# Mutations in a minibinder against a DinB-like domain-containing protein

The target was a DinB-like domain-containing protein from unclassified Planctomycetota.

Target sequence: MNPDLLIGRLAVFAPCLRQLLEELDPQDARWRPPDGGWSMLEIVCHLADEEREDFRGRLEFVLGGRQGELAPIDPLGWIESRGYNELDFSRSLERFCLERRRTVGWLRSLKRPDWKATIEHPKLGPISAGDLLASLAAHDALHMRQISSRFHALALRDAPGFSVAYAGAW

Starting binder sequence: MTREDLERAIREVAEAEKRNGGRITPEVREAFRAAKEIMRALGLTLQNAYKAFRKVFPDPQDASELVRALLLS

Predicted starting complex, target first:
């Protein structure tokens, strides 16, 4: 595993996402597609809370000597229980960027981290620090695909009477 | 396929998980395939899948993690 390469990708993702989304109209950020999927605001809030309470929290635990307790998480339930779609979009985007900056800064401060160190997950068995790092990088890509699909859906919504077929199939 | 078919399939996932000490084993993944096909046929969103699992799995972390590990993988 190349941790510096993966950490570098994590560091690039947040400023790229900020550039893509910072000028988005707040009404468009709150807009849920017709199939009932998440809005872009909900995706950004999910990224921020998953960063702090899931990925970074678990990485800090496993690489920091497993001190304390891991708090319970409910990433899919938080969408409604934390009212993501009612939050301020600009603040939420900045919160994700701040959380990512903290994660990258912390990861880069580590001296010879044991990427093979594991935590015991009650359903998945042992998960290594390396698995968590790689999974965080993969998680960015999965939600970038989701964000891209929202821009595709907005193009359809905002061009009534016209077709997007010239761009090809999604 | 119906929401009642889905609930039955999710209960089979819960029984398989219980037989396997709460672990996601090949038996649990096999039980999940039936639920996944029904969710796909009904066109359910991620949130609707989560809500369906929450009816059967009372621990919210269990429901979130099962849907993430089994549906999105």
């Amino acid at each position: 595993m190349n941790p510096d390469l993966l950490i570098g990708r994590l560091a690039v993702f947040a400023p790229c996402l900020r550039q893509l989304l910072e000028e988005l109209d707040p009404q468009d950020a709150r807009w849920r597609p017709p199939d009932g999927g998440w809005s872009m605001l909900e995706i950004v809030c999910h990224l921020a809370d998953e960063e702090r309470e899931d990925f970074r929290g678990r990485l800090e635990f496993v690489l920091g000597g497993r001190q304390g307790e891991l708090a319970p998480i409910d990433p899919l339930g938080w969408i409604e229980s934390r009212g993501y779609n009612e939050l301020d979009f600009s603040r939420s985007l900045e919160r994700f960027c701040l959380e990512r900056r903290r994660t990258v800064g912390w990861l880069r401060s580590l001296k010879r981290p044991d990427w093979k160190a594991t935590i015991e997950h009650p359903k998945l068995g042992p998960i290594s620090a390396g698995d968590l790092l790689a999974s965080l990088a993969a998680h960015d890509a999965l939600h970038m695909r989701q964000i891209s699909s929202r821009f595709h859906a907005l193009a359809l919504r905002d061009a009534p009477g016209f077709s997007v077929a010239y761009a090809g199939a999604w | 396929m119906t929401r009642e078919d889905l609930e039955r399939a999710i209960r089979e996932v819960a029984e398989a998980e219980k037989r396997n000490g709460g672990r996601i084993t090949p038996e649990v993944r096999e039980a999940f395939r039936a639920a996944k096909e029904i969710m796909r046929a009904l066109g359910l969103t991620l949130q609707n899948a989560y809500k369906a699992f929450r009816k059967v799995f009372p621990d919210p972390q269990d429901a979130s993690e099962l849907v993430r590990a089994l549906l999105l993988s």

All structures and binding effects described here came from computation, not from experiment.

## R23Q and L66E

The R23Q/L66E mutant was predicted to bind far worse than the starting design, which remained the baseline. Binder R23 had formed a salt bridge with target E120, and both original residues had packed against target K123. The mutant could not be placed reliably, perhaps because it gave up both a complementary charge and a nonpolar contact.

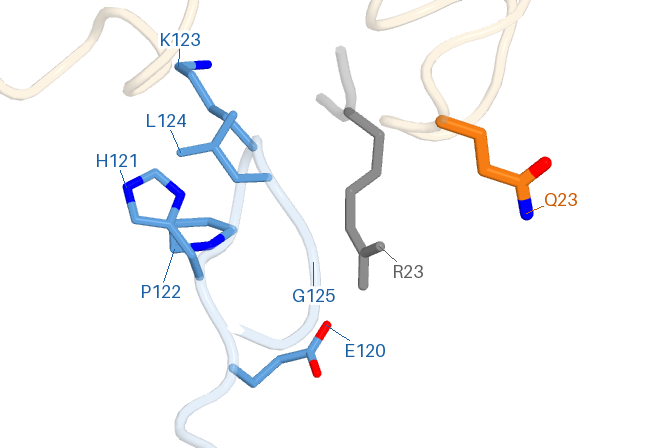
R23Q overlaid on the earlier pose near target E120, P122 and K123, with the old side chain gray, the new one orange and target residues blue. These views use one predicted model apiece and draw its polar contacts as dashes; some don't hold up in repeat predictions, and the text doesn't count them.

## E65Q and L66M

With E65Q and L66M, modelled binding dropped. Binder E65 had made a salt bridge to target R58 and a hydrogen bond to H121, whereas the neutral glutamine only rested against H121. M66 preserved the contact with target K123, making the lost polar interactions the likelier cause.

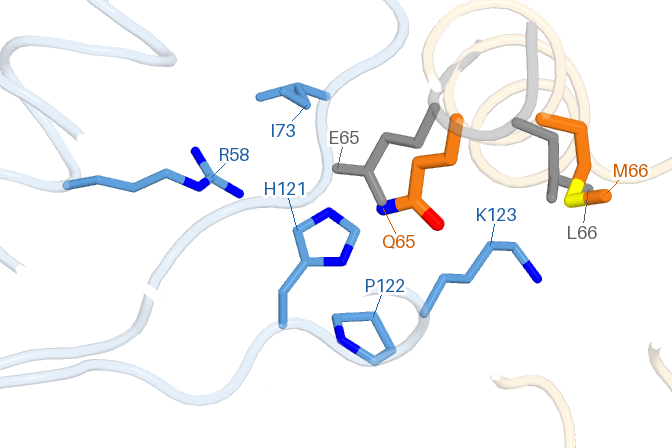
E65Q and L66M with target R58, H121 and K123.

## L46I and E65D

For predicted binding, L46I with E65D was beneficial, and this mutant became the baseline. In helix 3, binder I46 still touched target L76 but no longer W38. In helix 4, D65 kept the negative charge but traded the bonds to target R58 and H121 for packing against H121 and K123. These contacts did not explain the gain.

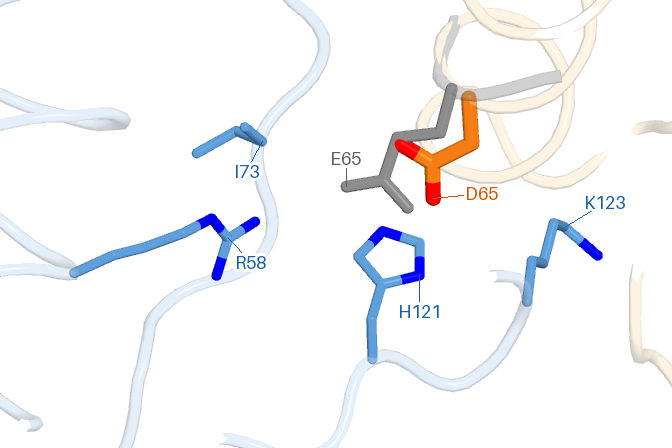
E65D with target R58, H121 and K123.

## Q61F and L66F

Following Q61F and L66F, the target was expected to be bound much less well than by the baseline. Binder Q61 had lain against target P72 and I73 and hydrogen-bonded to the I73 backbone, while L66 had touched K123. No dependable binding mode emerged. Phenylalanine cannot make that bond, and the two rings may have been too bulky.

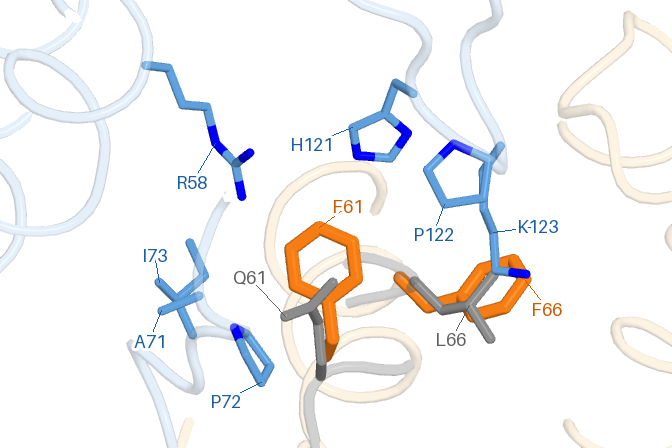
Q61F and L66F with target P72, I73 and K123.

## R54I and S64L

With R54I and S64L, computed affinity fell sharply, and the binder's placement became uncertain. Binder R54 had only grazed target D74, but S64 had hydrogen-bonded to both D74 and the L76 backbone. Leucine's larger size and lack of a hydroxyl were therefore the more plausible problem.

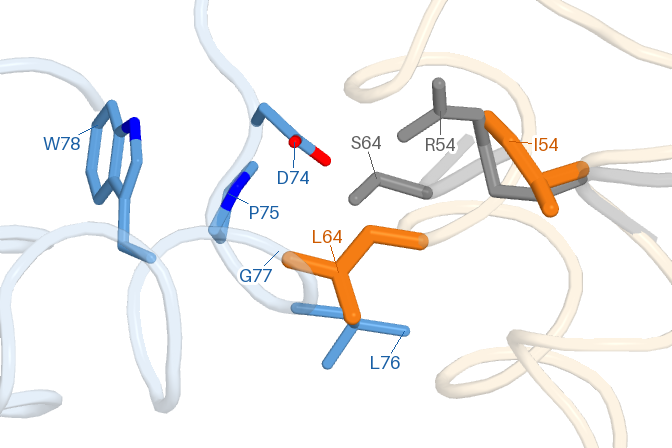
S64L and R54I overlaid on the earlier pose near target D74 and L76.

## I24L and S64L

The I24L/S64L mutant was predicted to bind far worse than the baseline and had no trustworthy pose. Binder I24, in a loop, had packed on target K123 and shared a backbone hydrogen bond with it, which leucine could in principle retain. This cast further suspicion on S64L, without isolating it.

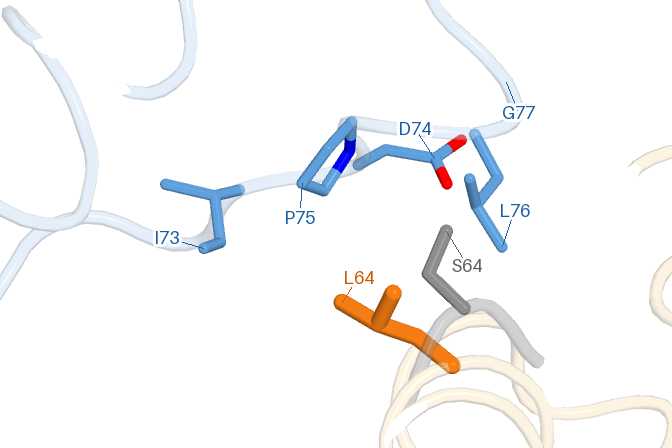
S64L with target D74, P75 and L76.

## Q47F and S64I

When Q47F and S64I were tried, modelled binding dropped steeply. Binder Q47 had hydrogen-bonded to target W38 and the L76 backbone and touched I79. The mutations thus removed two polar side chains that had both bonded to target L76, and added bulk. Either change could explain why no convincing complex was obtained.

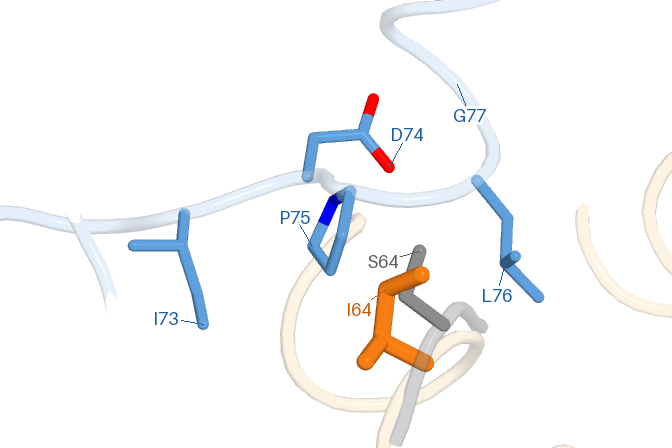
S64I with target D74, P75 and L76.

## Q47M and L70M

Q47M with L70M was beneficial for predicted binding, and both were carried into the baseline. Binder M47 gave up the glutamine's hydrogen bonds and packed against target W38 and I79, a nonpolar surface that probably suited its flexible chain. Binder I46 regained target W38, and binder R68 gained contact with target L76. Position 70 made no lasting target contact before or after, though an indirect contribution remained possible.

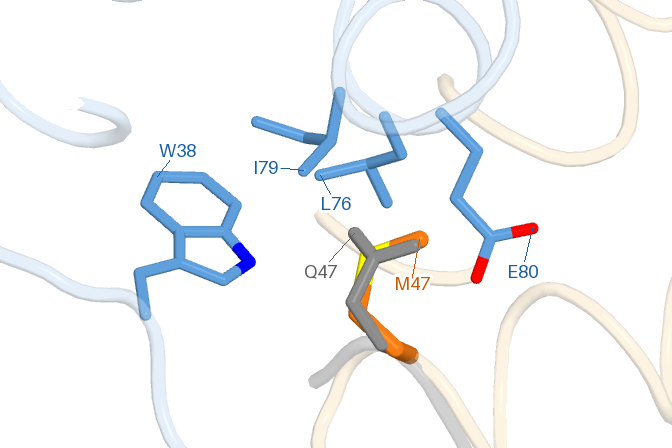
Q47M with target W38, L76 and I79.

## S64G and V67I

Following S64G and V67I, binding was expected to be far weaker than the baseline's. Binder I67 touched target L76 as valine had, but G64 lost the serine's contacts with D74 and L76. Binder Y50 and Q61 also lost some packing. Because glycine adds no bulk, crowding alone seemed unlikely to explain the results at position 64; the missing hydroxyl was common to all.

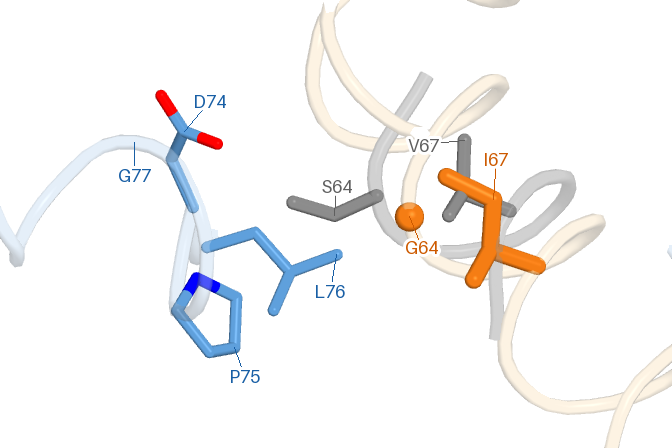
S64G and V67I with target D74 and L76.

## Y50N and Q61L

With Y50N and Q61L, computed affinity fell substantially, and no clear pose was found. Binder Y50, on helix 3, had hydrogen-bonded to target D74 and covered D74, L76 and G77. Asparagine was probably too short to do the same, and leucine could not reproduce the bond from binder Q61 to the target I73 backbone.

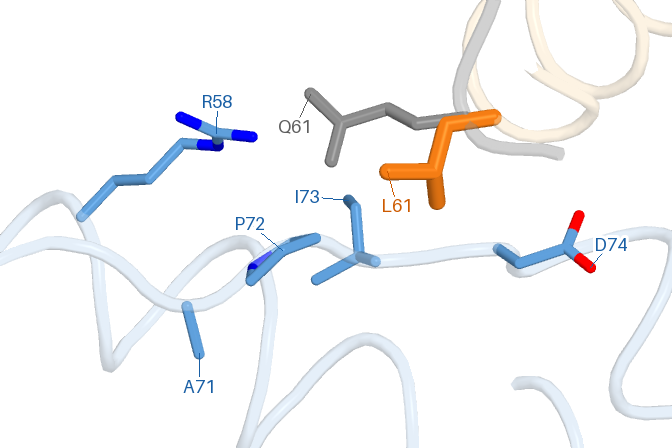
Q61L overlaid on the earlier pose near target P72, I73 and D74.

## Y50F and D65E

The Y50F/D65E mutant was predicted to bind much worse than the baseline. Binder F50 still lay on target L76 and G77 but, lacking the hydroxyl, lost D74. The restored binder E65 only brushed target H121 and K123 and did not recover its original salt bridge. Both losses may have contributed.

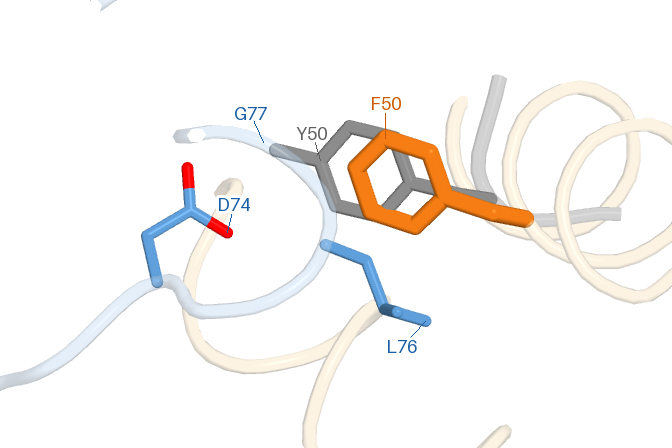
Y50F with target D74, L76 and G77.

## Y50M and D62Y

When Y50M and D62Y were tried, modelled binding dropped markedly, leaving the pose unresolved. Methionine offered neither the ring nor the hydroxyl that binder Y50 had presented to target D74. Tyrosine at binder position 62 removed the charge behind a salt bridge to target K123, so two separate anchors were probably weakened.

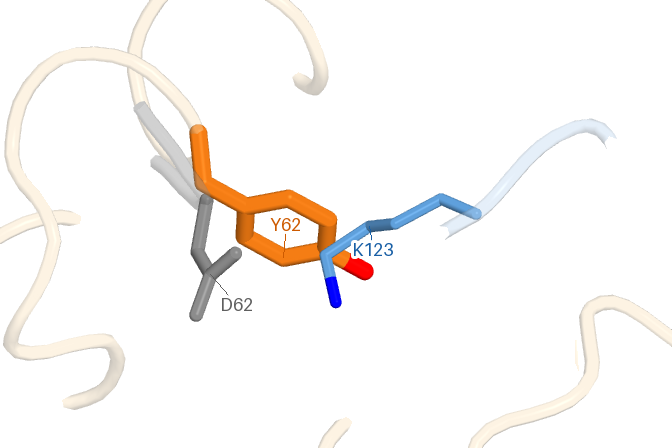
D62Y overlaid on the earlier pose near target K123.

## S64A and L66I

S64A with L66I was strongly detrimental to predicted binding and gave no reliable complex. Alanine is close to serine in size but lacks the hydroxyl that had served the binder near target D74 and L76. The β-branched isoleucine may also have fitted target K123 less well than binder L66 had.

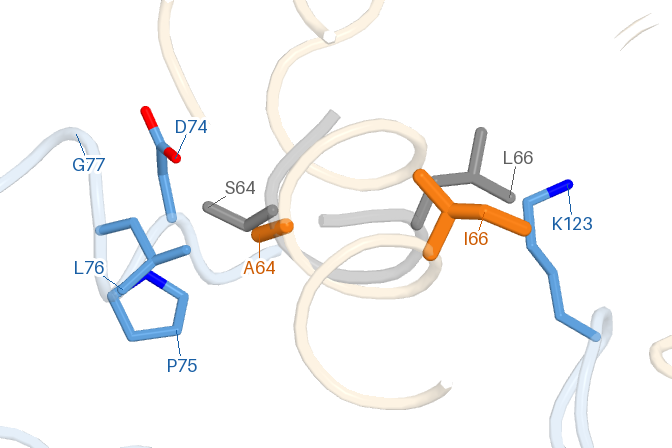
S64A and L66I with target D74, L76 and K123.

## Q61I and D65E

Following Q61I and D65E, the target was expected to be bound far less well. Binder I61 kept contact with target P72 but lost I73, including the backbone hydrogen bond. Binder E65 packed on target H121 and K123, while binder Y50 and P60 no longer packed on target D74. The pattern suggested a looser hold on the target loop around D74.

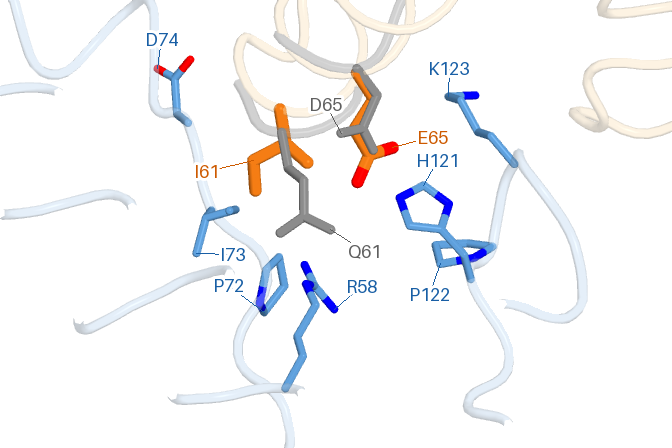
Q61I and D65E with target P72, I73, H121 and K123.

## T45H and P60N

With T45H and P60N, computed affinity fell greatly. Binder H45 exchanged the threonine's contact with target G36 for a hydrogen bond and packing with D35, while N60 lost the proline's contact with target D74. A few contacts appeared elsewhere, but binder R23 lost its salt bridge to target E120, and I24 its backbone bond to K123. The binder may have shifted at the expense of these anchors.

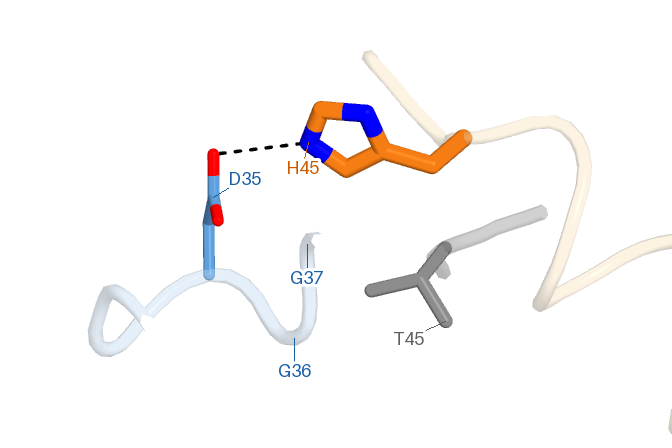
T45H with target D35, G36 and G37.

## I10V and L72S

The I10V/L72S mutant was predicted to bind better and became the baseline. Neither binder position, in helices 1 and 4 respectively, consistently touched the target before or after mutation, and binder R68 lost its packing on target L76. The contacts offered no explanation for the gain.

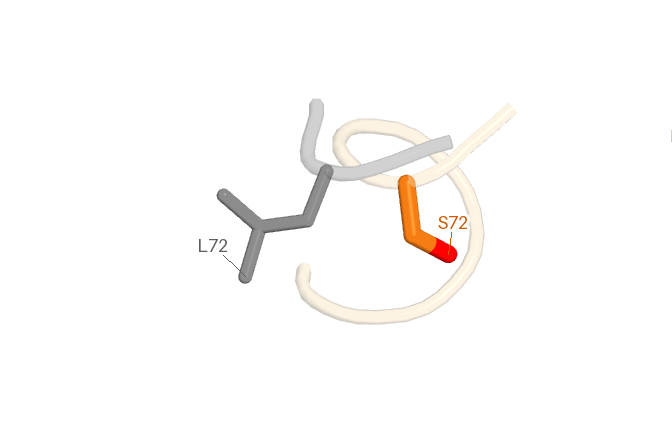
L72S, with no target residue near enough to be drawn.

## Overall best design

The best design carried I10V, L46I, Q47M, E65D, L70M and L72S. It was predicted to bind far better than the starting design, with a confidently modelled interface.

Final binder sequence: MTREDLERAVREVAEAEKRNGGRITPEVREAFRAAKEIMRALGLTIMNAYKAFRKVFPDPQDASDLVRAMLSS

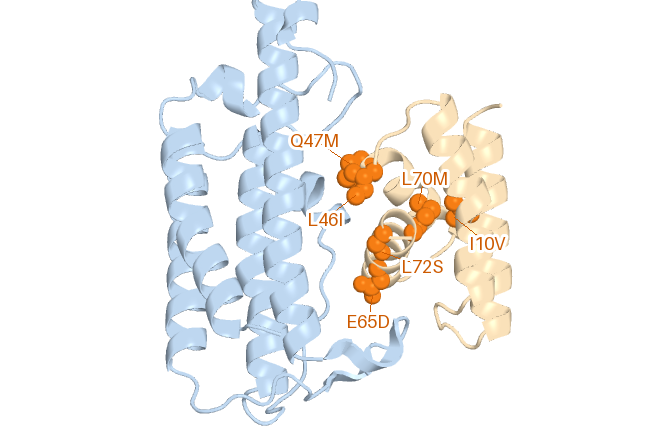
The final complex, with the target pale blue, the binder pale orange and side chains that differ from the start as orange spheres.

## What the predictions favored

Because mutations came in pairs, the preferences at single positions were inferences. The predictions favored polar recognition of target residues 72–77: a small hydroxyl at binder S64, an aromatic hydroxyl at Y50 and an amide at Q61, with P60 resting on target D74. Beside these, nonpolar binder I46, M47 and V67 covered target W38, L76 and I79.

Target K123 formed a second anchor, held by acidic binder E17 and D62, nonpolar I24 and L66, and the backbone of binder residues 22 and 24. The short acid at binder D65 hydrogen-bonded to target H121. Basic binder R23, K51 and R68 paired with target E120, E80 and E50/D54, respectively.

Every mutant that replaced binder Y50, Q61, S64 or L66 was predicted to bind worse, as were those that removed the charge at 23, 62 or 65 or returned D65 to glutamate. The predictions thus argued against trading these hydrogen bonds and charges for hydrophobic bulk, with methionine at binder position 47 the notable exception.